The starting design is a nanobody of 118 residues, set against a bacterial DUF3221 domain-containing protein, possibly a single domain of it. Nothing here comes from experiment: structures and outcomes alike are computed predictions.

Target sequence: TKTEQIEGYIIKVEENGILVADDITSDKYEAIKDKSISELTEEGISLVYFSNDDISNIRVGNKLEIWFVGNIAASYPGQARAIKIEVIE

Starting nanobody sequence: QVQLQESGGGLVQAGGSLRLSCAASGTTVSDNNVGWYRQAPGKEREFVATIFTGGMTFYADSVKGRFTISRDNAKNTVYLQMNSLKPEDTAVYYCAVYELSPGYYEYWGQGTQVTVSS

The predicted pose of the binder on its target:
């Protein structure tokens, strides 16, 4: 199974997972950061929930590079298990 | 092996309530993302609600405010509380478990029928 990666901004952080807005610019993030998840979905923002057991030092608004194995599940939002997460601002 | 058993469906009048249960074996609902989907005759299966491992929930716009997804880790069961039911909610409701570790697997129950009469 192939390792894949995406870049995105953190919309929400919880203990064992993060909700990421996939492949958006910093300007777009600033425009949408205060919107509800429902509003983001209506605007066509791609949201993916990444599970990971250790997501210390990660905050809403961080830009991340995220590696995961396999495909993002065709669920709503998308979902995958992250194997590596790196803050890239 | 993973098995999911939905229950709690039935016939109810518009405005009524039902609580669906999805009892899991062979997997743990607290360690995985769990969702409810529904399919009405002649329509494609549509998303209803999801609860993620950290507790975050998502709802389809058509059910937001009326349906609540929750889980009981001690019973290894996920619930869908459906209030203010409408005839448009008539469908077979399925639960799905997404096991994303170590690989990717999705498991589905056989469904439970919900019929809302006017």
């Amino acid at each position: 199974t192939k390792t894949e990666q995406i870049e995105g901004y953190i919309i929400k952080v919880e203990e064992n997972g993060i909700l990421v807005a996939d492949d958006i610019t910093s300007d777009k993030y600033e425009a949408i950061k205060d919107k509800s998840i429902s509003e983001l979905t209506e605007e066509g923002i791609s949201l993916v929930y990444f599970s990971n057991d250790d997501i210390s030092n990660i905050r809403v608004g961080n830009k991340l590079e995220i590696w995961f194995v396999g495909n993002i599940a065709a669920s709503y939002p998308g979902q995958a298990r992250a194997i590596k997460i790196e803050v890239i601002e | 092996q993973v098995q999911l058993q939905e229950s709690g469906g039935g016939l109810v009048q518009a405005g009524g309530s039902l609580r669906l249960s999805c009892a899991a074996s062979g997997t743990t609902v607290s360690d995985n993302n769990v969702g409810w989907y529904r399919q009405a005759p002649g329509k494609e299966r549509e998303f209803v609600a999801t609860i993620f491992t950290g507790g975050m929930t998502f709802y389809a716009d058509s059910v937001k405010g009326r349906f609540t997804i929750s889980r009981d880790n001690a019973k290894n069961t996920v619930y869908l509380q459906m209030n203010s039911l409408k005839p448009e909610d008539t469908a077979v409701y399925y639960c799905a478990v997404y096991e994303l570790s170590p690989g990717y697997y999705e498991y589905w129950g056989q469904g439970t029928q919900v019929t809302v009469s006017s």

Residues are numbered sequentially along each chain, without an antibody numbering scheme. The nanobody's CDR2 lies across the target's strands, where the backbones of Gly54 and Met56 hydrogen-bond to target Glu14. Binder Phe47, Thr50, Phe52 and Phe58 gather around the target loop bearing Tyr76 and Pro77. Target Gln79 meets Asn33 of CDR1 along with Tyr98 and Leu100 of CDR3, while framework Asp61 and Lys64 hydrogen-bond to Ser38 in a target helix.

Each design makes one mutation in the nanobody and is compared with the incumbent, the best design so far.

## Design 1: Asn33→Gln

Asn33 in CDR1 rests against target Gln79 and hydrogen-bonds to it. Glutamine keeps the amide and adds a methylene. The calculation disfavors the change. No reliable binding pose emerges, so the cause is uncertain, though the longer chain may carry the amide past its best position.

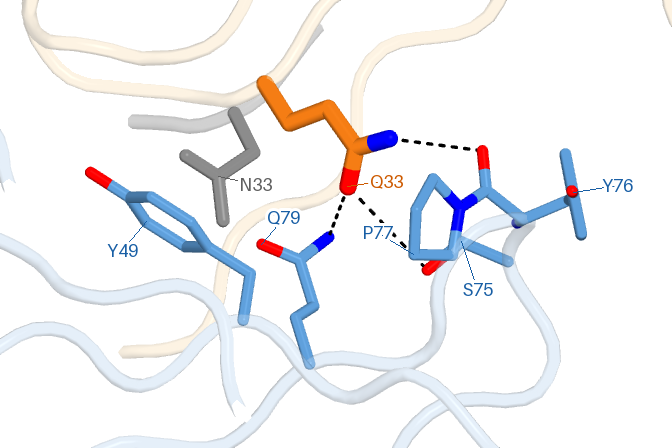
Asn33→Gln near target Ser75, Tyr76 and Gln79, with the old side chain gray, the new one orange and target residues blue. Each close-up shows one of several predicted models, with close polar atoms joined by dashes; the text counts only contacts that most of the models share.

## Design 2: Tyr104→Trp

Tyr104 in CDR3 touches Ala73 in the target loop. Tryptophan in its place is favored by the calculation, and this design becomes the incumbent. Trp104 hydrogen-bonds to the backbone of target Asn71 and covers Ile72 and Ala73, while binder Pro102 gains contact with target Val69. The indole probably suits this loop because it combines a broad nonpolar face with an NH donor.

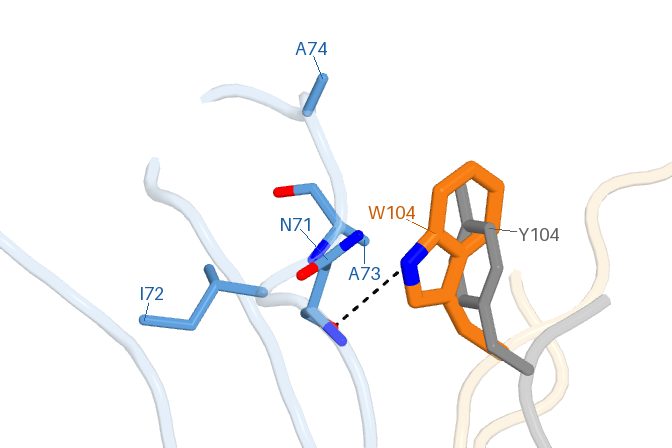
Tyr104→Trp beside target Asn71, Ile72 and Ala73.

## Design 3: Gly54→His

Gly54 in CDR2 hydrogen-bonds through its backbone to target Glu14. Histidine here is strongly disfavored, and the complex cannot be placed with confidence. Glycine permits close approach and backbone angles that other residues find costly, and either property could be needed here.

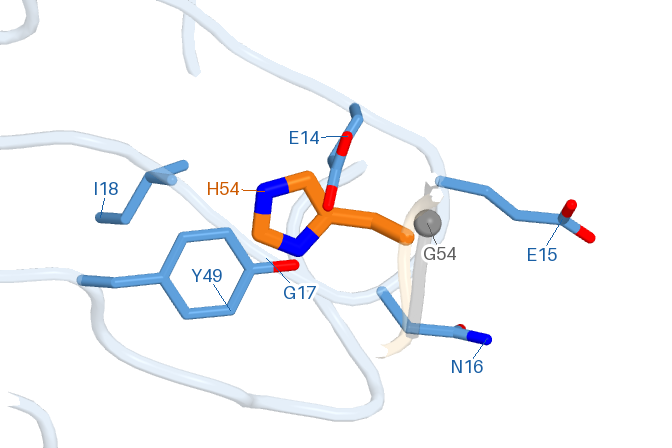
Gly54→His near target Glu14 and Tyr49, with the variant laid onto the earlier design's pose.

## Design 4: Phe52→Met

Phe52 in CDR2 lies against target Tyr49, Pro77 and Gln79. The calculation strongly favors methionine, and the new incumbent carries both Met52 and Trp104. Met52 keeps Tyr49 and Pro77 but gives up Gln79, so added contact does not explain the gain. A flexible thioether may settle between the two target rings more easily than a rigid phenyl group.

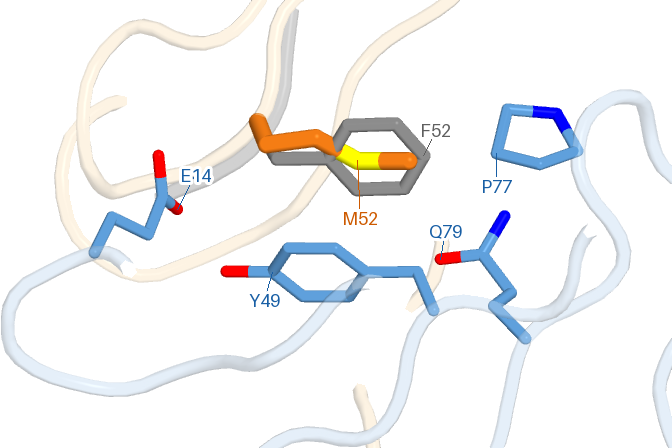
Phe52→Met among target Tyr49, Pro77 and Gln79.

## Design 5: Met52→Arg

Arginine, also flexible but longer and charged, replaces the methionine that touches target Tyr49 and Pro77. This design is heavily disfavored and yields no dependable pose. Burying a guanidinium group against these largely nonpolar surfaces would probably cost more in lost hydration than it returns.

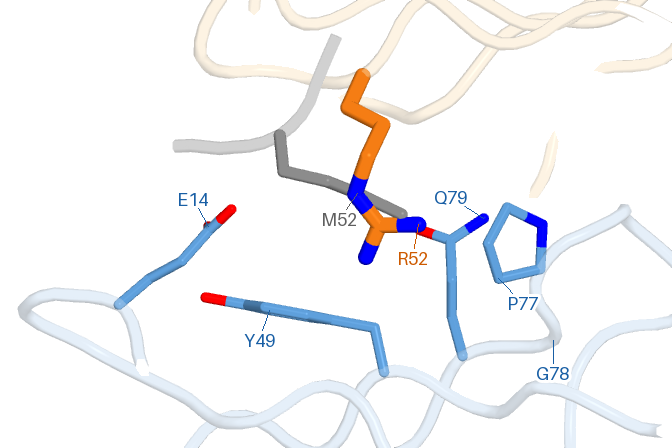
Met52→Arg near target Glu14, Tyr49 and Pro77.

## Design 6: Gly54→Arg

This mutation puts a positive charge at Gly54, whose backbone bonds to the acidic target Glu14. The calculation strongly disfavors it. The pose is too uncertain to show a salt bridge, and any attraction seems outweighed by the loss of glycine's small size or backbone freedom.

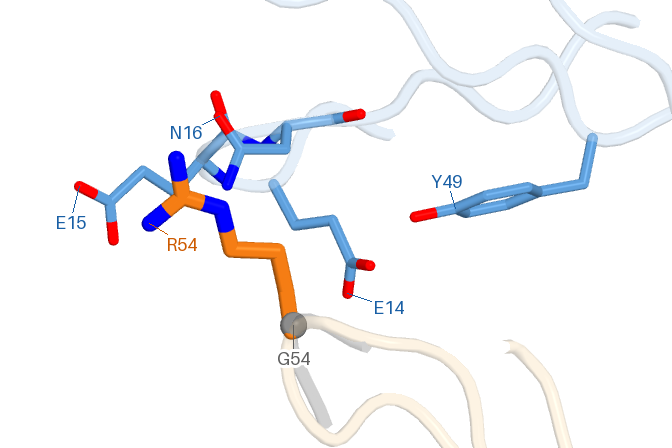
Gly54→Arg near target Glu14 and Tyr49, with the variant overlaid on the earlier design's pose.

## Design 7: Leu100→Met

Leu100 in CDR3 spans Gln79, Ala80 and Arg81 on a target strand. Methionine is disfavored by a wide margin. It retains Gln79 and Ala80 but trades Arg81 for target Ser51, and binder Met52 now touches Gln79. Leucine's branched tip may fit this stretch better than an unbranched chain of similar greasiness.

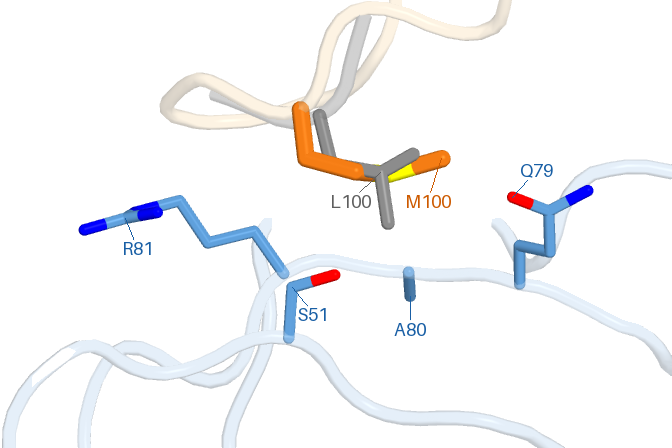
Leu100→Met beside target Ser51, Gln79, Ala80 and Arg81.

## Design 8: Trp104→Tyr

In the incumbent, Trp104 lies against target Asn71 and Ala73 and hydrogen-bonds to Asn71, including its backbone. Restoring tyrosine, with Met52 retained, is strongly disfavored. Only the Ala73 contact survives, and binder Met56 loses target Tyr49. The indole's hold on the loop thus appears to matter with either residue at position 52.

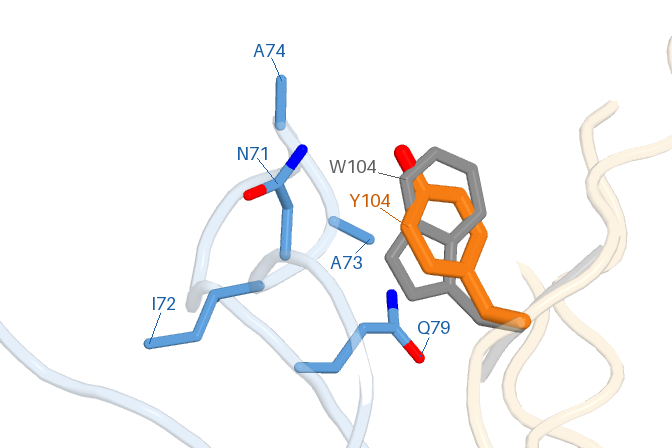
Trp104→Tyr beside target Asn71, Ala73 and Gln79.

## Design 9: Tyr98→Asp

Tyr98 in CDR3 contacts target Ala73, Ser75 and Gln79. The calculation comes out heavily against aspartate and finds no trustworthy pose. A short carboxylate probably cannot cover the same surface, and none of these target residues offers a compensating charge.

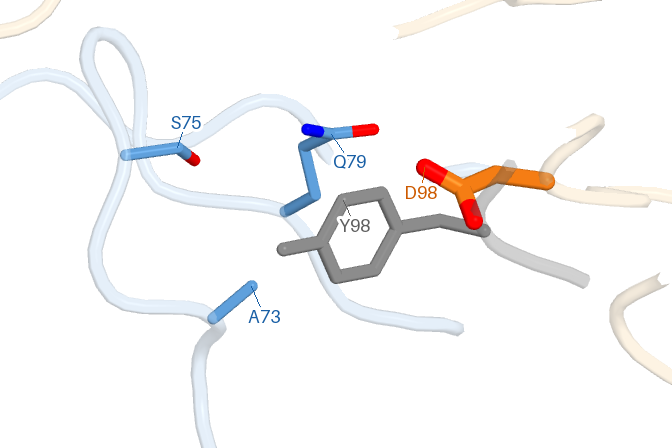
Tyr98→Asp near target Ala73, Ser75 and Gln79.

## Design 10: Met56→Glu

Met56 in CDR2 stretches over target Lys12, Glu14, Leu19 and Tyr49, with its backbone bonded to Glu14. Glutamate is strongly disfavored. It forms a salt bridge with Lys12 and touches target Ile37, but methionine's broad contact and the backbone bond disappear. Binder Tyr37 also loses a hydrogen bond to the backbone of target Tyr76. The ion pair seems poor compensation, especially with the like-charged Glu14 nearby.

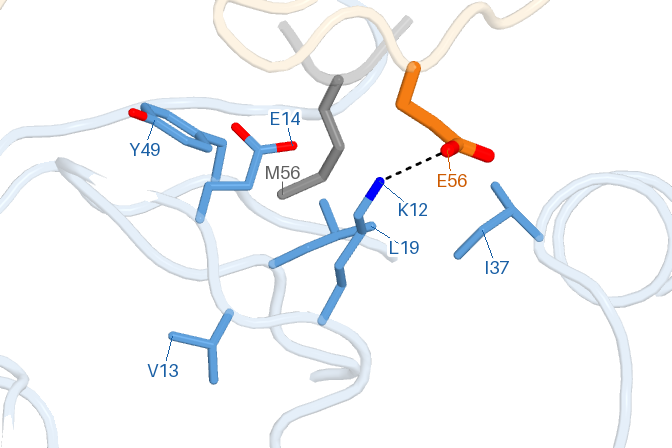
Met56→Glu among target Lys12, Glu14, Leu19, Ile37 and Tyr49.

## Design 11: Gly55→Phe

Gly55 in CDR2 only grazes target Glu14. With phenylalanine there, the design is disfavored. The ring makes just as little contact, although binder Met56 gains target Val13 and Trp104 gains target Ile72. The contacts do not explain the decline; an exposed ring or a stiffer CDR2 might.

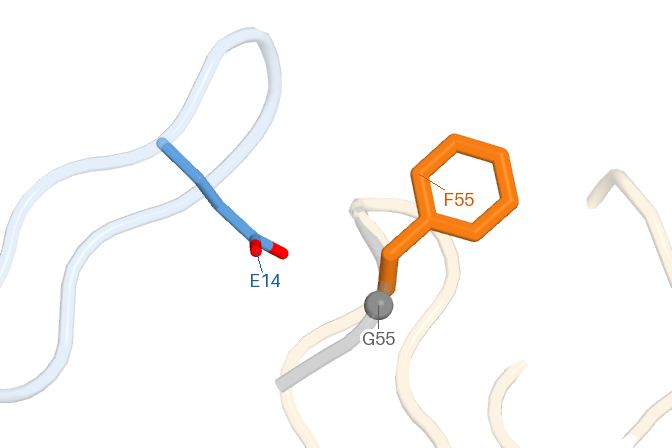
Gly55→Phe near target Glu14.

## Design 12: Tyr98→Phe

This mutation removes just the hydroxyl from the ring that touches target Ala73, Ser75 and Gln79. The calculation strongly disfavors it. Phe98 keeps Ser75 and Gln79 but loses Ala73, and the hydrogen bonds from binder Tyr37 to target Tyr76 and one from Trp104 to target Asn71 also go. The hydroxyl shows no hydrogen bond to the target, so its role may be to fill space or steady its neighbors.

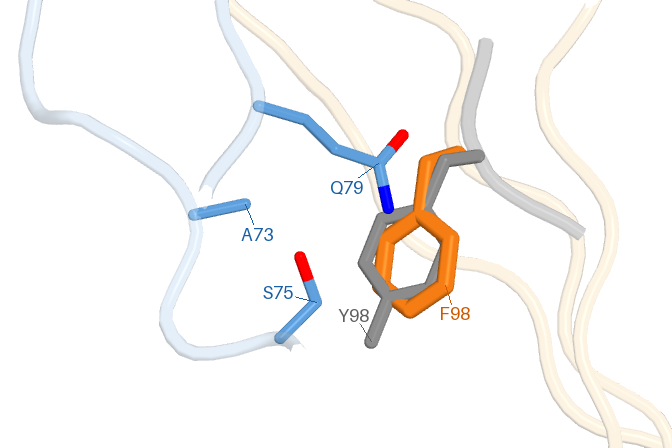
Tyr98→Phe beside target Ala73, Ser75 and Gln79.

## Design 13: Trp104→Leu

Leucine offers an aliphatic alternative to the indole that bonds to target Asn71 and covers Ala73. It is disfavored by the calculation. Leu104 touches only Ala73, and with no side-chain donor it cannot reproduce the bonding to Asn71, the likely source of the loss.

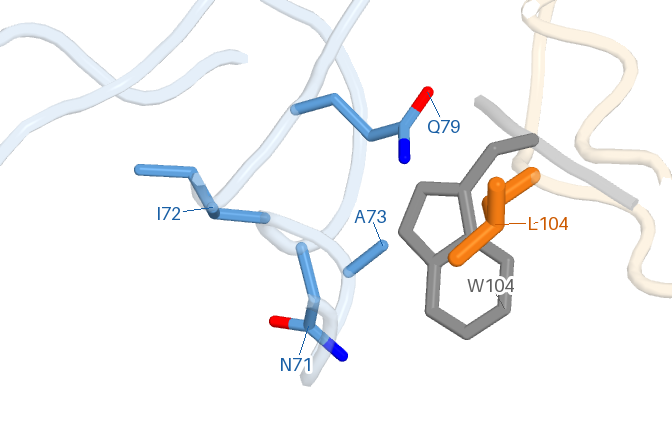
Trp104→Leu beside target Asn71, Ile72 and Ala73.

## Design 14: Trp104→Phe

Phenylalanine keeps an aromatic ring at the position facing target Asn71 and Ala73. The design is sharply disfavored. Again only Ala73 remains in contact, and binder Tyr37 loses its bond to target Tyr76. Aromaticity alone appears insufficient, since tyrosine, leucine and phenylalanine all miss Asn71. The contacts do not clearly explain why leucine suffers least.

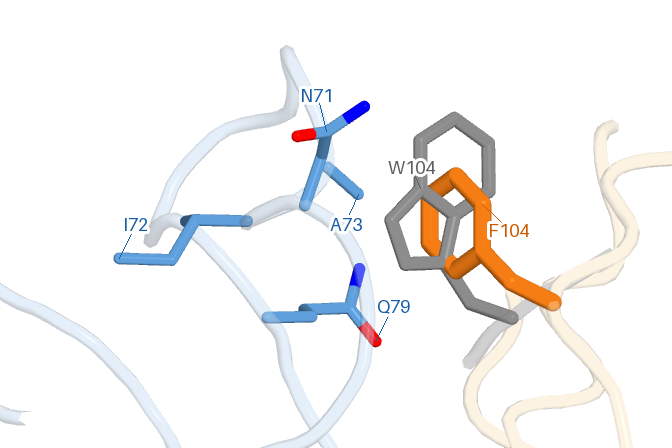
Trp104→Phe beside target Asn71, Ile72 and Ala73.

## Design 15: Leu100→Tyr

A larger, aromatic side chain replaces the leucine lying along target Gln79, Ala80 and Arg81. The calculation strongly disfavors the exchange. Tyr100 holds only Arg81. Binder Trp104 picks up Gln79 and Ala80 while losing a hydrogen bond to target Asn71, and Tyr98 loses Gln79. The ring seems to fit leucine's space poorly, shifting how CDR3 sits.

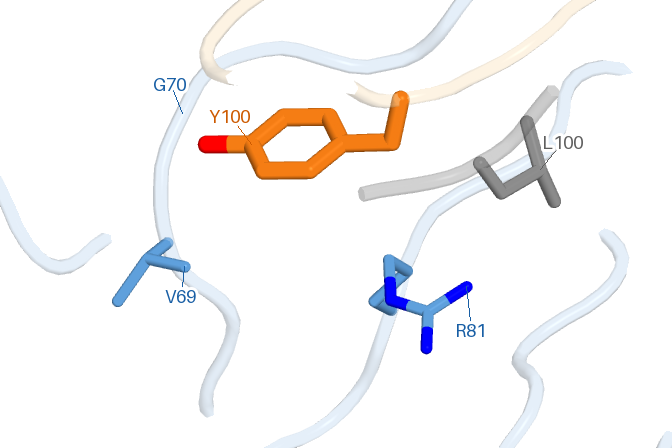
Leu100→Tyr near target Val69, Gly70 and Arg81, with the old binder laid onto the new pose.

## Design 16: Pro102→Arg

Pro102 in CDR3 rests on Val69 in a target strand. Arginine proves heavily disfavored. It finds no lasting partner on the target, and binder Tyr37, Lys64 and Tyr98 each lose a contact. Proline probably provides both a compact nonpolar surface for the valine and a constraint on the shape of CDR3.

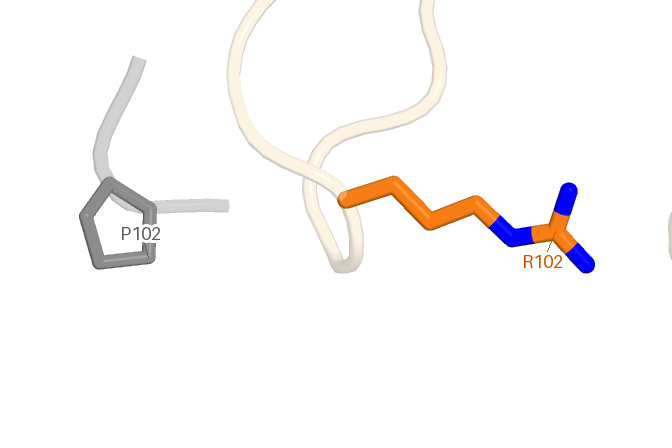
Pro102→Arg, with the old binder laid onto the new pose and no target residue close enough to draw.

## Design 17: Leu100→Ile

Isoleucine moves the branch of Leu100, which contacts target Gln79, Ala80 and Arg81, closer to the backbone. The calculation disfavors this by a large margin. Ile100 loses Gln79, and binder Trp104 loses a hydrogen bond to target Asn71. Each of the three replacements tried misses part of leucine's footprint, suggesting that exact shape matters more than hydrophobicity.

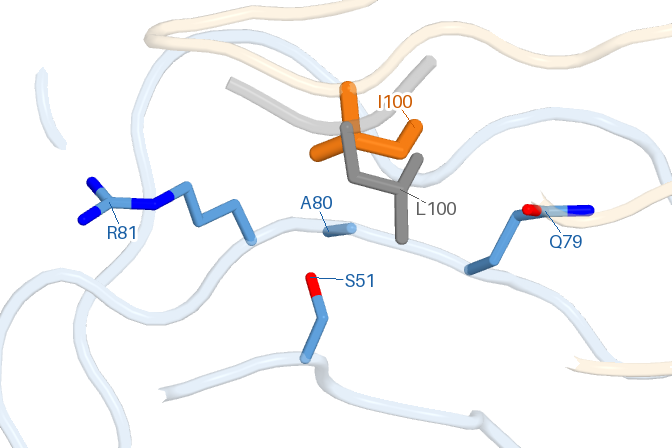
Leu100→Ile beside target Gln79, Ala80 and Arg81.

## Design 18: Asn33→Gln

The amide that hydrogen-bonds to target Gln79 is lengthened again, now alongside Met52 and Trp104. In this setting it is strongly disfavored. Gln33 bonds to target Ser75, Gln79 and the backbone of Tyr76, but binder Thr50 loses its own bond to that backbone, and Lys64 and Tyr98 each lose a contact. The new hydrogen bonds appear to come at the expense of an arrangement that already fits.

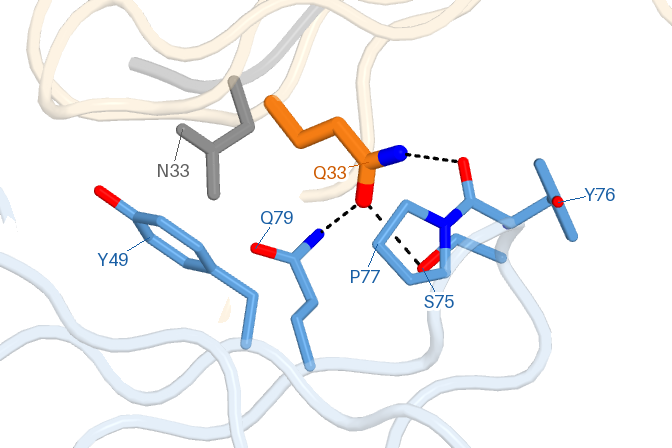
Asn33→Gln among target Ser75, Tyr76 and Gln79.

## Design 19: Gly54→Ser

Serine adds a small polar side chain where the Gly54 backbone bonds to target Glu14. The calculation strongly disfavors it. Ser54 does hydrogen-bond to Glu14, but binder Met56 loses both its backbone bond and its close contact with that residue. Since histidine, arginine and serine all fare poorly, CDR2 probably needs glycine itself to sit properly against the strand.

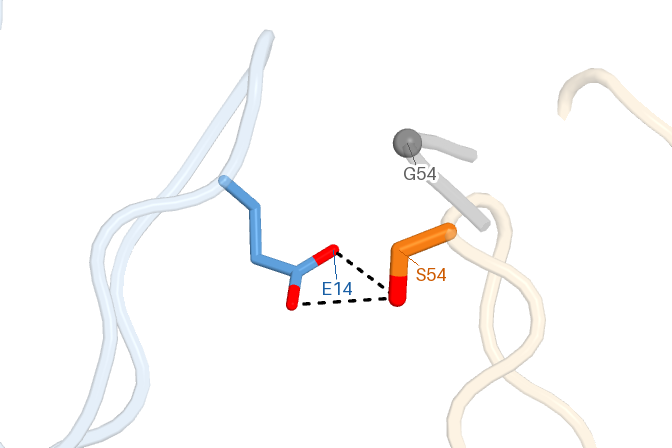
Gly54→Ser beside target Glu14.

## The resulting nanobody

The best design overall is Design 4, which carries Tyr104→Trp and Phe52→Met. The calculation strongly favors it over the start, and its predicted interface is of moderate confidence.

Final sequence: QVQLQESGGGLVQAGGSLRLSCAASGTTVSDNNVGWYRQAPGKEREFVATIMTGGMTFYADSVKGRFTISRDNAKNTVYLQMNSLKPEDTAVYYCAVYELSPGWYEYWGQGTQVTVSS

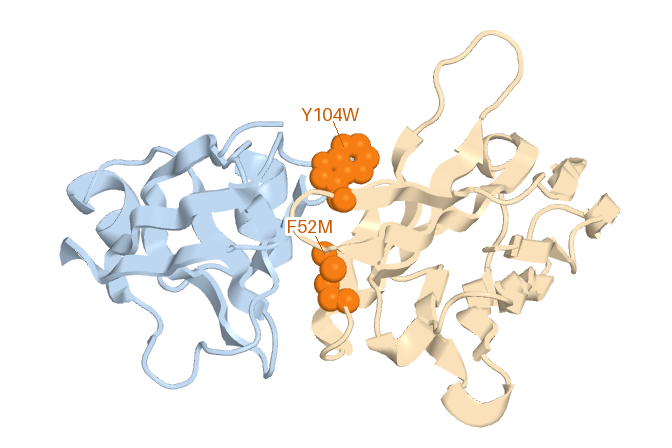
The whole final complex, with the target pale blue, the binder pale orange and the side chains of Met52 and Trp104 as orange spheres.

## What this target asks of a binder

Against target Tyr49 and Pro77, the predictions favor a flexible, uncharged methionine at binder position 52. At target Asn71 and Ala73, they favor tryptophan at 104, offering both a donor and a broad face. Around target Gln79 they prefer the short amide of Asn33, the complete phenol of Tyr98 and the particular branching of Leu100, with Pro102 nearby on target Val69. Near target Glu14 they favor glycine at 54 and 55, and Met56 spread across the strands.

Binder Tyr37, Phe47, Thr50, Phe58 and Lys64 supply further modelled contacts but were never varied. Neither was Asp61, which sits near the like-charged target Glu42.

The predictions argue against adding a side chain at position 54, placing charges on the nonpolar contacts, and assuming that similar residues are interchangeable. Above all, they disfavor buying a new salt bridge or hydrogen bond at the cost of the existing backbone bonds around target Glu14 and Tyr76.